Interviewer: What is the target, and where does the binder sit?

Designer: The target is a prohead protease. A 77-residue minibinder lays its first and third helices across a site formed mostly of beta strands. All structures and binding effects here are predicted, not measured.

Interviewer: The target sequence is: MTIQSLILSKLRELPVPVAFETHFEKENMYVVFFINDERPLFCADDEEQLTKYFIQVDIWSKGDYTEIEKQVKQKMRELGAIRTSAFGLYAPDIQMYQKVLRFVMSMPA

The binder's initial parent sequence is: GLSEDERMERIQQMLHEFVSNMDPEKAEKKVKELKEEFEKAKAAGEEAYGLTEDDSNFVLGFMKKQIKLTKFRLADQ

Predicted complex (target, then binder):
């Protein structure tokens, strides 16, 4: 199972649309995620045993996203991800908030 | 150097300004100029805007994704 499929399956338990790298049109609230980087975390016998993934999850919303943000954090924690930062933006061209959450997550290679 | 909270605030400020003034062609020029600034700082053993290399790479990647998204929205109008 790929890291993308694992995250997608977990985040789709949320009550909003979820996509990998793509965007939704005409939705009031949705989630998009990205895998920004991956690095070998542990190697033995010149083979990668664990991989560290750097994950970005964006919540796009026309209004209050507090409850969805809590649920995103909970779902990512259930995967074993650790949140490393969070900040909010506003996109005036489409009048939507964009809450950006960054996580790190390790998996067997 | 900056604390983690100060770096996060700096990142938010840089990205807020970027997304608030989005014109894809001007934004691509800004990304190119910022990348050159990060590269010059790294070559000098310095941190531009007090950002680590990892945070600098995050900012550039974020900006590129936002340009791509804006171009997609404009093409679908």
């Amino acid at each position: 199972m790929t890291i993308q499929s694992l995250i997608l399956s977990k985040l789709r338990e949320l009550p909003v649309p979820v996509a990998f790298e793509t965007h939704f049109e005409k939705e009031n609230m949705y989630v998009v995620f990205f895998i920004n980087d991956e690095r070998p975390l542990f190697c033995a016998d010149d083979e990668e045993q664990l991989t560290k993934y750097f994950i970005q999850v964006d919540i796009w919303s026309k209004g209050d996203y507090t409850e969805i943000e809590k649920q995103v954090k909970q779902k990512m924690r259930e995967l074993g991800a650790i949140r490393t930062s969070a900040f909010g933006l506003y996109a005036p061209d489409i009048q939507m908030y964009q809450k950006v959450l960054r996580f790190v997550m390790s998996m067997p290679a | 150097g900056l604390s983690e909270d100060e770096r996060m605030e700096r990142i938010q400020q840089m990205l807020h300004e970027f997304v608030s003034n989005m014109d894809p062609e001007k934004a691509e020029k800004k990304v190119k100029e910022l990348k050159e600034e990060f590269e010059k700082a790294k070559a000098a053993g310095e941190e531009a805007y007090g950002l680590t290399e990892d945070d600098s790479n995050f900012v550039l990647g974020f900006m590129k994704k936002q340009i791509k998204l804006t171009k997609f929205r404009l093409a679908d109008q």

In helix 1, Gln12 contacts target Phe87 and hydrogen-bonds to the Gly88 backbone. What does Q12F do?

Designer: The mutant is predicted to bind far more weakly, with no reliable placement. Phenylalanine's side chain cannot make that hydrogen bond, which probably contributes.

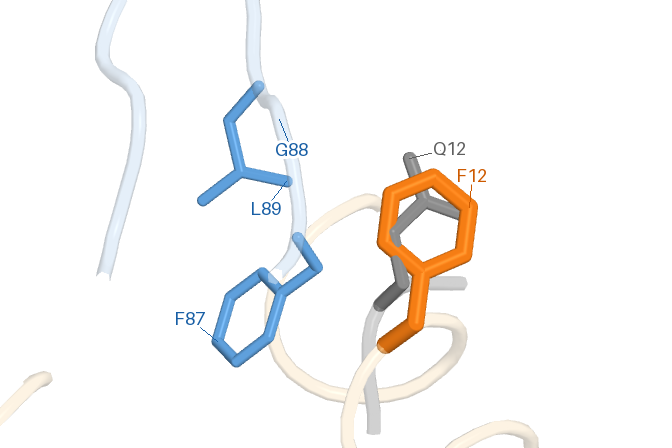
Q12F near target Phe87, Gly88 and Leu89, with the old side chain gray, the new one orange and target residues blue. Dashes in these pictures mark polar contacts in a single prediction; the discussion ignores those that don't recur across predictions.

Interviewer: In helix 3, Phe58 lies against target Phe87 and Arg102, while binder Arg73 pairs with target Asp93 and touches Ile94. What about F58W/R73L?

Designer: The calculation disfavors it. Trp58 keeps both partners, and Leu73 touches target His23 and Ile94 without the salt bridge. Helix 3 gains contacts near its end, but helix 1 loses some, including the bond to target Gly88. Either change could be responsible.

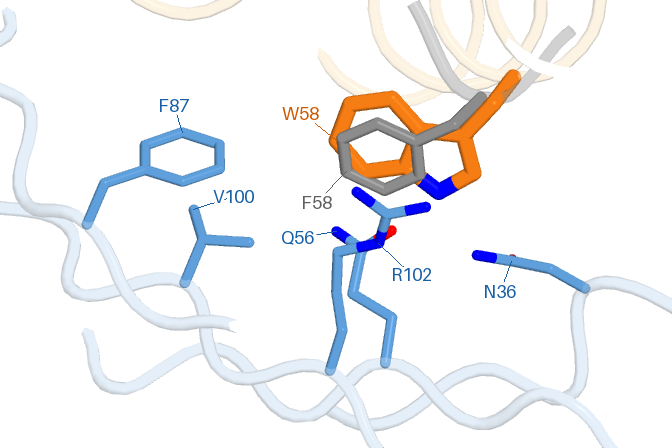
F58W beside target Phe87 and Arg102.

Interviewer: Binder Ile11 and Leu15 both rest on target Phe87, the latter also on Leu89. How does I11M/L15F fare?

Designer: Much weaker binding is predicted, and no dependable arrangement emerges. Both replacements are hydrophobic, so this patch may also demand a particular shape.

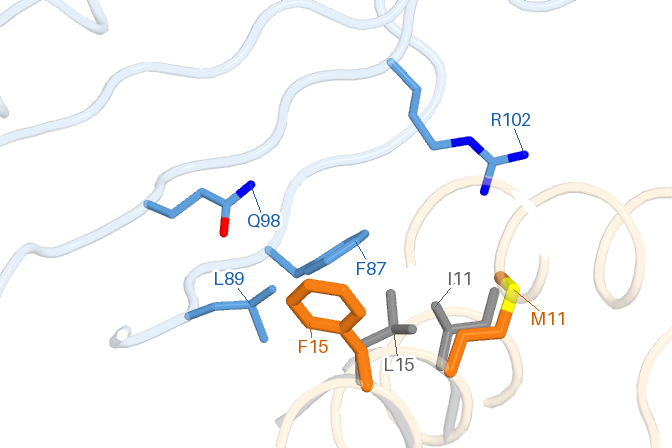
I11M/L15F laid onto the parent's pose, near target Phe87 and Leu89.

Interviewer: And Q12E, at the glutamine bonded to target Gly88?

Designer: It is predicted to bind more weakly. Glu12 still touches target Phe87, but the backbone bond disappears, as does binder Asp55's salt bridge to target Arg102. Glutamate has glutamine's shape without its hydrogen-bond donor, suggesting that the donor matters.

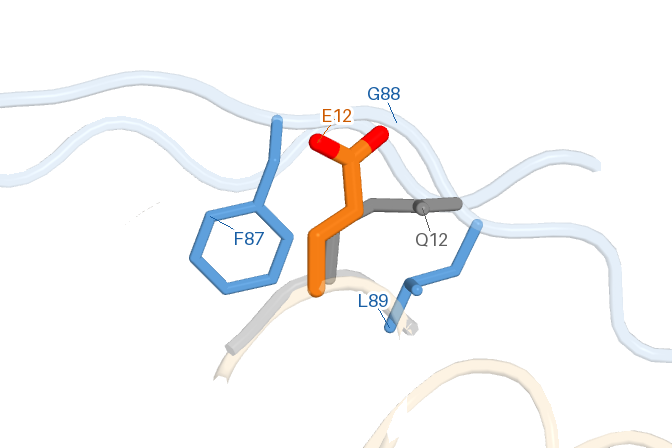
Q12E beside target Phe87 and Gly88.

Interviewer: Lys65, in helix 3, lies along target Phe34 and hydrogen-bonds to Asn36. What happens with K65V?

Designer: It is strongly disfavored by the calculation, and its placement is uncertain. Short, nonpolar valine presumably cannot replace lysine's reach and polar tip.

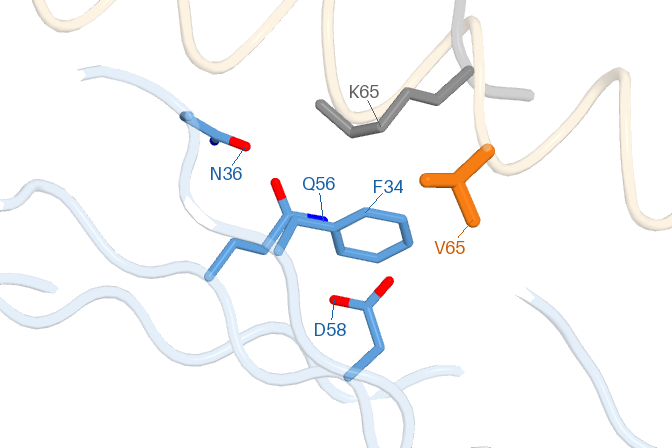
K65V near target Phe34 and Asn36.

Interviewer: K65Y/L69G changes that lysine along with binder Leu69, which touches target His23 and Trp60. What is predicted?

Designer: Far weaker binding, with no trustworthy pose. Tyrosine may fit lysine's space poorly, while glycine removes packing and can destabilize a helix. Their effects cannot be separated here.

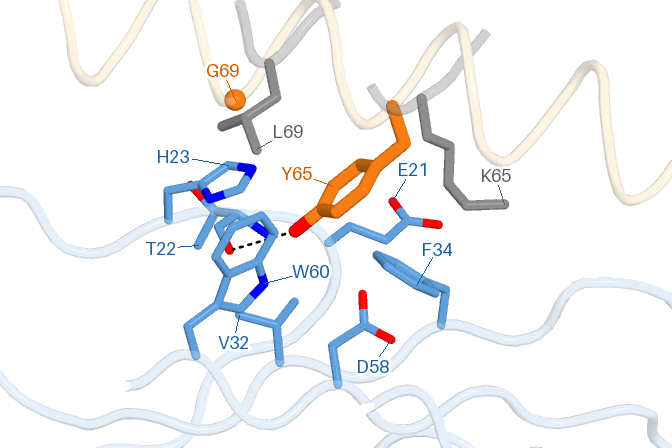
K65Y/L69G near target His23, Phe34 and Trp60.

Interviewer: Met8, in helix 1, contacts target Ser85 and Ala86. Asp76, in helix 3, sits near the like-charged target Glu25. How about M8E/D76N?

Designer: The calculation favors it, and it becomes the parent sequence. Glu8 stays against target Ser85 and hydrogen-bonds to the Ala86 backbone, while Asn76 bonds to target Glu25. The gain could reflect the new bonds, relief of repulsion, or both.

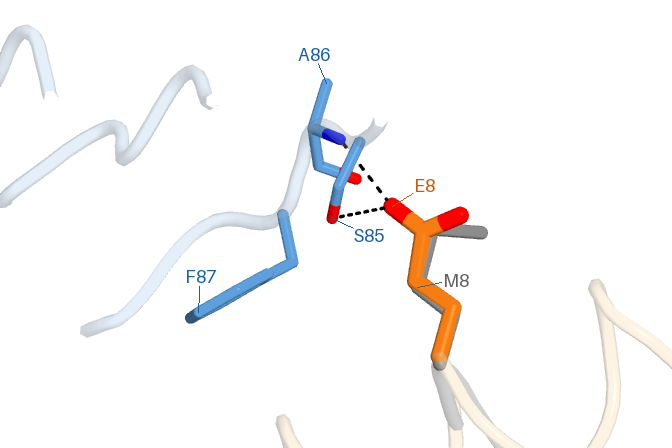
M8E beside target Ser85 and Ala86.

Interviewer: What does L69Q do to the leucine against target His23 and Trp60?

Designer: This mutant is predicted to bind much more weakly. Gln69 touches and hydrogen-bonds to target Trp60, but the binder shifts and its Phe62 loses contact with target Gln56. The added bond apparently cannot offset the altered fit.

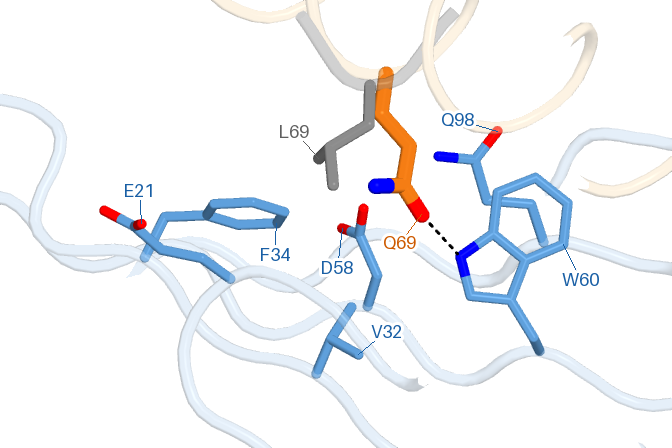
L69Q near target Phe34 and Trp60, with the old binder laid onto the new pose.

Interviewer: A48E/L69I changes the same leucine plus a binder loop alanine with no stable target contact. The result?

Designer: The calculation strongly disfavors it. Glu48 forms no lasting contact either, and Ile69 keeps target Trp60 but loses His23. Isoleucine's branching may fit poorly, though an indirect effect of Glu48 remains possible.

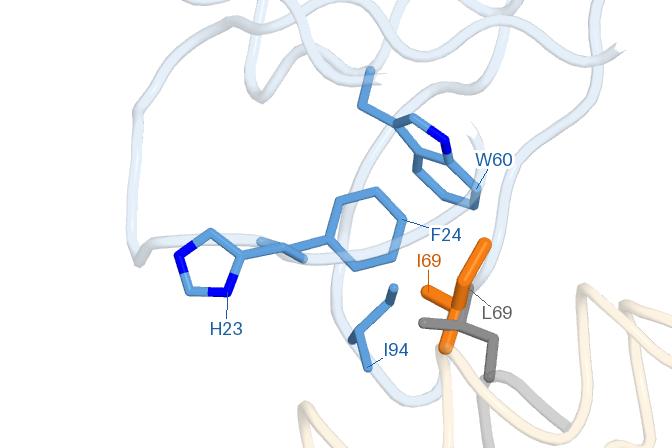
L69I near target His23 and Trp60.

Interviewer: Ser20, in helix 1, grazes target Pro92, and binder Phe58 meets target Phe87 and Arg102. What about S20T/F58H?

Designer: Predicted binding is far weaker, and the binder cannot be placed reliably. The smaller, more polar histidine may pack poorly, but its effect is not isolated.

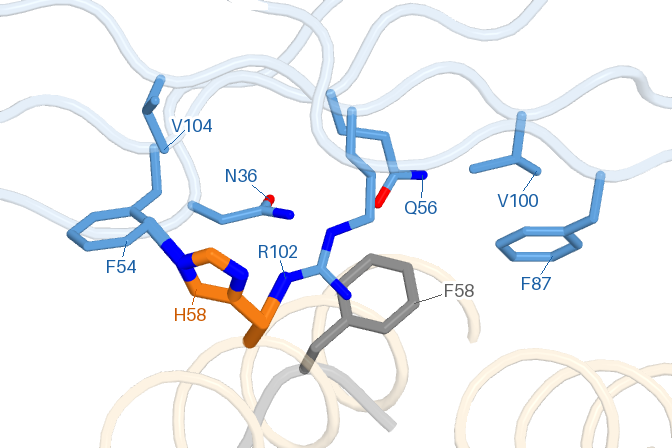
F58H near target Phe87 and Arg102.

Interviewer: His16, in helix 1, only brushes target Leu89 and Tyr90. How does H16Q fare?

Designer: It is predicted to bind more tightly and is carried into the parent sequence. Gln16 settles against target Leu89 and hydrogen-bonds to the Tyr90 backbone. Its flexible amide probably reaches the strand better than histidine's ring.

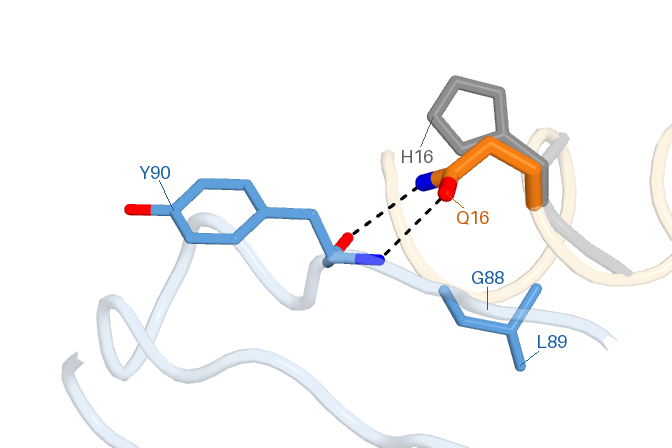
H16Q beside target Leu89 and Tyr90.

Interviewer: In this parent's model, binder Leu69 no longer holds a steady target contact. What does L69N do?

Designer: Predicted binding is about the same, so leucine stays. Asn69 merely skims target Glu21, His23 and Phe34. This position seems to matter less once its packing is gone.

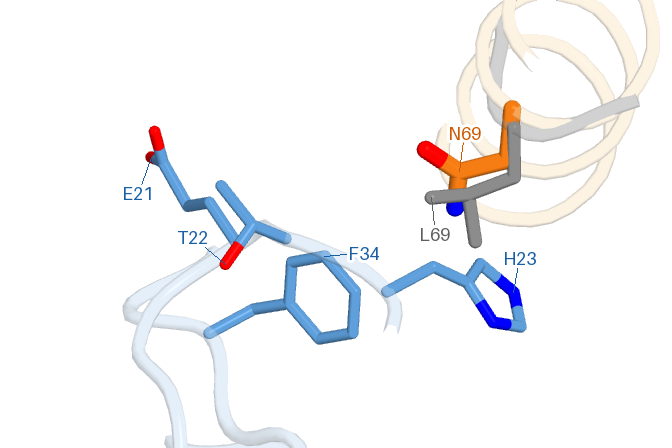
L69N near target Glu21, His23 and Phe34.

Interviewer: Asp54, in helix 3, forms a salt bridge with target Arg39. And D54Q?

Designer: The calculation has no clear preference, and aspartate remains. Gln54 gives up the bridge and lightly touches target Phe54 and Arg102, suggesting that this charge pair adds little.

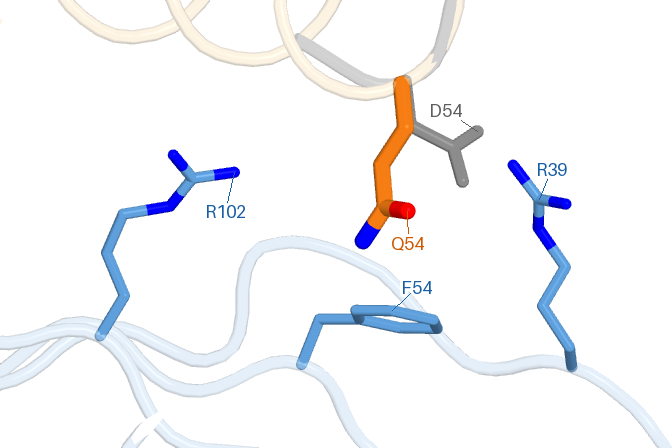
D54Q near target Arg39, Phe54 and Arg102.

Interviewer: Binder Lys65 now bonds to both target Asn36 and Gln56 while touching Phe34, and binder Asn76 has no persistent contact. What about K65T/N76Y?

Designer: Weaker binding is predicted. Thr65 keeps target Phe34, which binder Leu69 also reaches, but loses the hydrogen bonds. Tyr76 finds no steady partner, so threonine's short reach is the likelier cause.

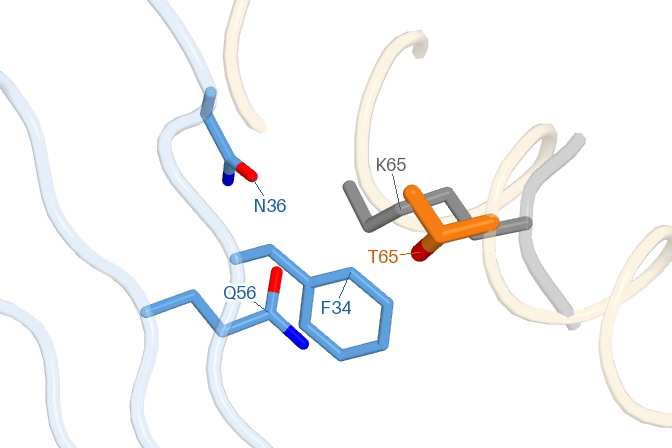
K65T near target Phe34, Asn36 and Gln56.

Interviewer: And N76H alone, at that unengaged asparagine?

Designer: Predicted binding hardly moves, and the change is not kept. His76 only grazes target Glu25, consistent with a peripheral position.

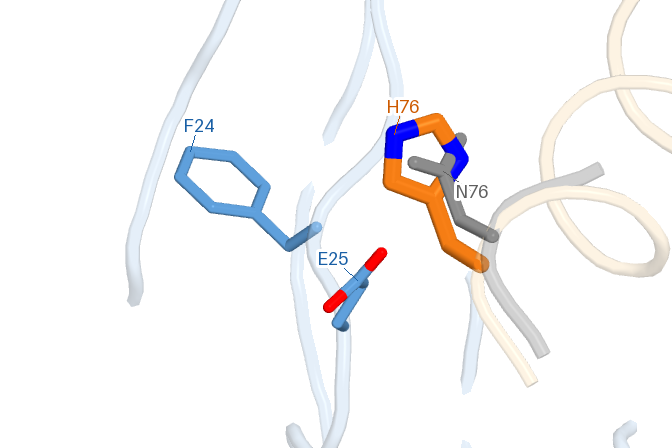
N76H near target Phe24 and Glu25.

Interviewer: Val19, in helix 1, lightly contacts target Tyr90 and Pro92. What does V19I do?

Designer: It is neither favored nor disfavored by the calculation, so valine stays. Ile19 rests against target Leu89 and Ala91, and the contacts do not explain why this brings no gain.

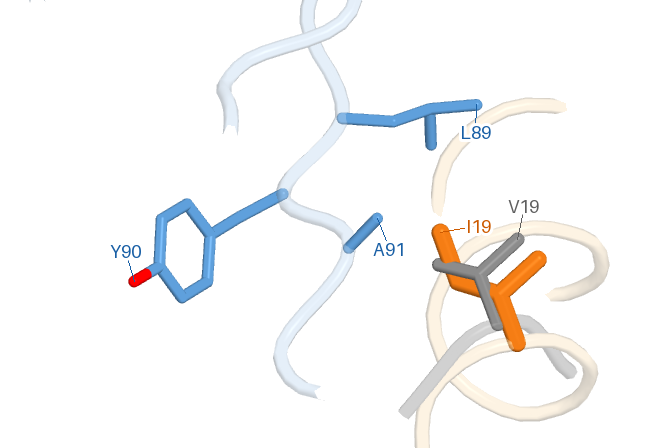
V19I beside target Leu89, Tyr90 and Ala91.

Interviewer: Binder Phe58 now touches target Gln56, Phe87 and Arg102. How about F58M?

Designer: The mutant is predicted to bind far more weakly. Met58 retains only target Arg102. A broad ring probably spans these neighbors in a way that a slender chain cannot.

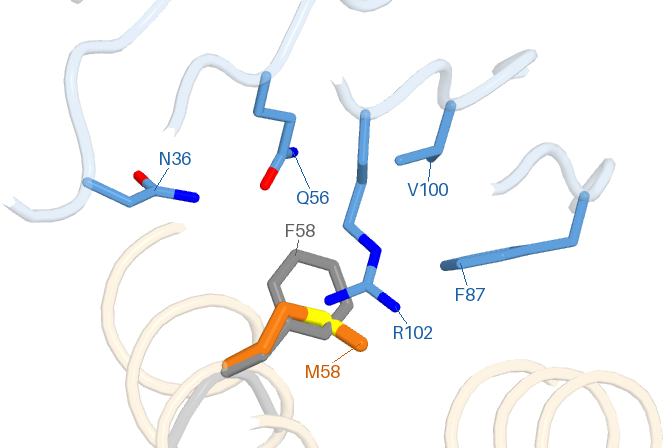
F58M near target Gln56, Phe87 and Arg102.

Interviewer: Q12Y/Q16K replaces the glutamines bonded to the target backbone at Gly88 and Tyr90. What follows?

Designer: The pair is disfavored by the calculation. Tyr12 lies against target Phe87 and Leu89, while Lys16 scarcely reaches that leucine. Both backbone bonds vanish, and aromatic packing apparently does not compensate.

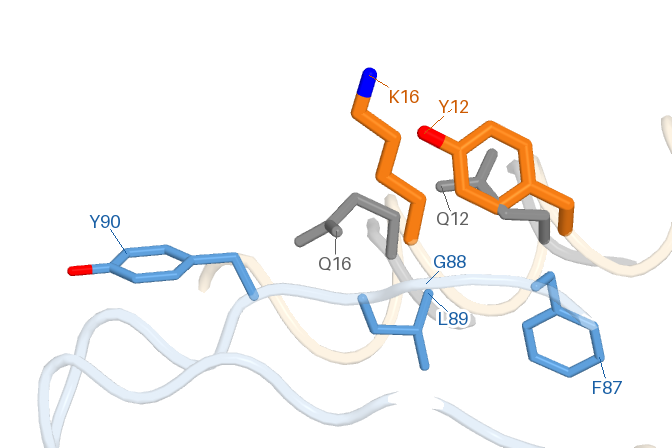
Q12Y/Q16K along target Phe87, Gly88, Leu89 and Tyr90.

Interviewer: Binder Glu8 bonds to target Ala86, and binder Lys65 to target Asn36 and Gln56. What about E8A/K65R?

Designer: Predicted binding is essentially unchanged, and the parent sequence stands. Ala8 loses the backbone bond and only skims the strand, while Arg65 preserves lysine's contacts. Glu8's bond may be dispensable, or the changes may offset each other.

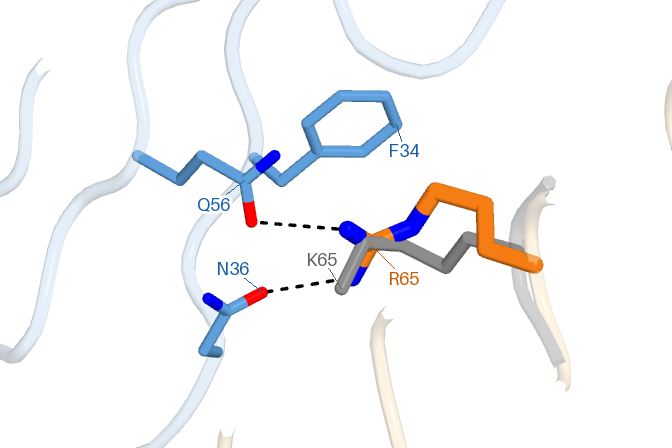
K65R near target Phe34, Asn36 and Gln56.

Interviewer: Which design is best overall?

Designer: M8E/H16Q/D76N, which has a confidently modelled interface and is predicted to bind far more tightly than the start. Its sequence is: GLSEDEREERIQQMLQEFVSNMDPEKAEKKVKELKEEFEKAKAAGEEAYGLTEDDSNFVLGFMKKQIKLTKFRLANQ

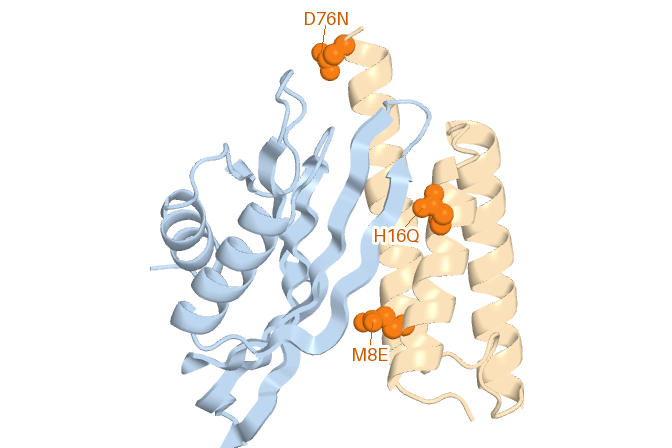
The final complex, with the target pale blue, the binder pale orange and the M8E/H16Q/D76N side chains as orange spheres.

Interviewer: What does this target want from a binder?

Designer: On helix 1, the predictions favor glutamines at 12 and 16, bonding to the target backbone at Gly88 and Tyr90. Beside them, aliphatic Ile11 and Leu15 cover the patch formed by target Phe87 and Leu89.

On helix 3, they favor phenylalanine at 58 and a long hydrogen-bond donor at 65, lysine or probably arginine. Glutamate at 8 and a neutral residue at 76 are favored together, with their separate shares unknown. Binder Asp55, Phe62 and Gln66 meet target Arg102, Val100 and Gln98 respectively, though no mutant tests them.

The predictions argue against trading those backbone bonds for bulk or charge, shortening residue 65, replacing Phe58, or disturbing Leu69 when it rests on target His23 and Trp60. An added contact alone does not ensure tighter predicted binding.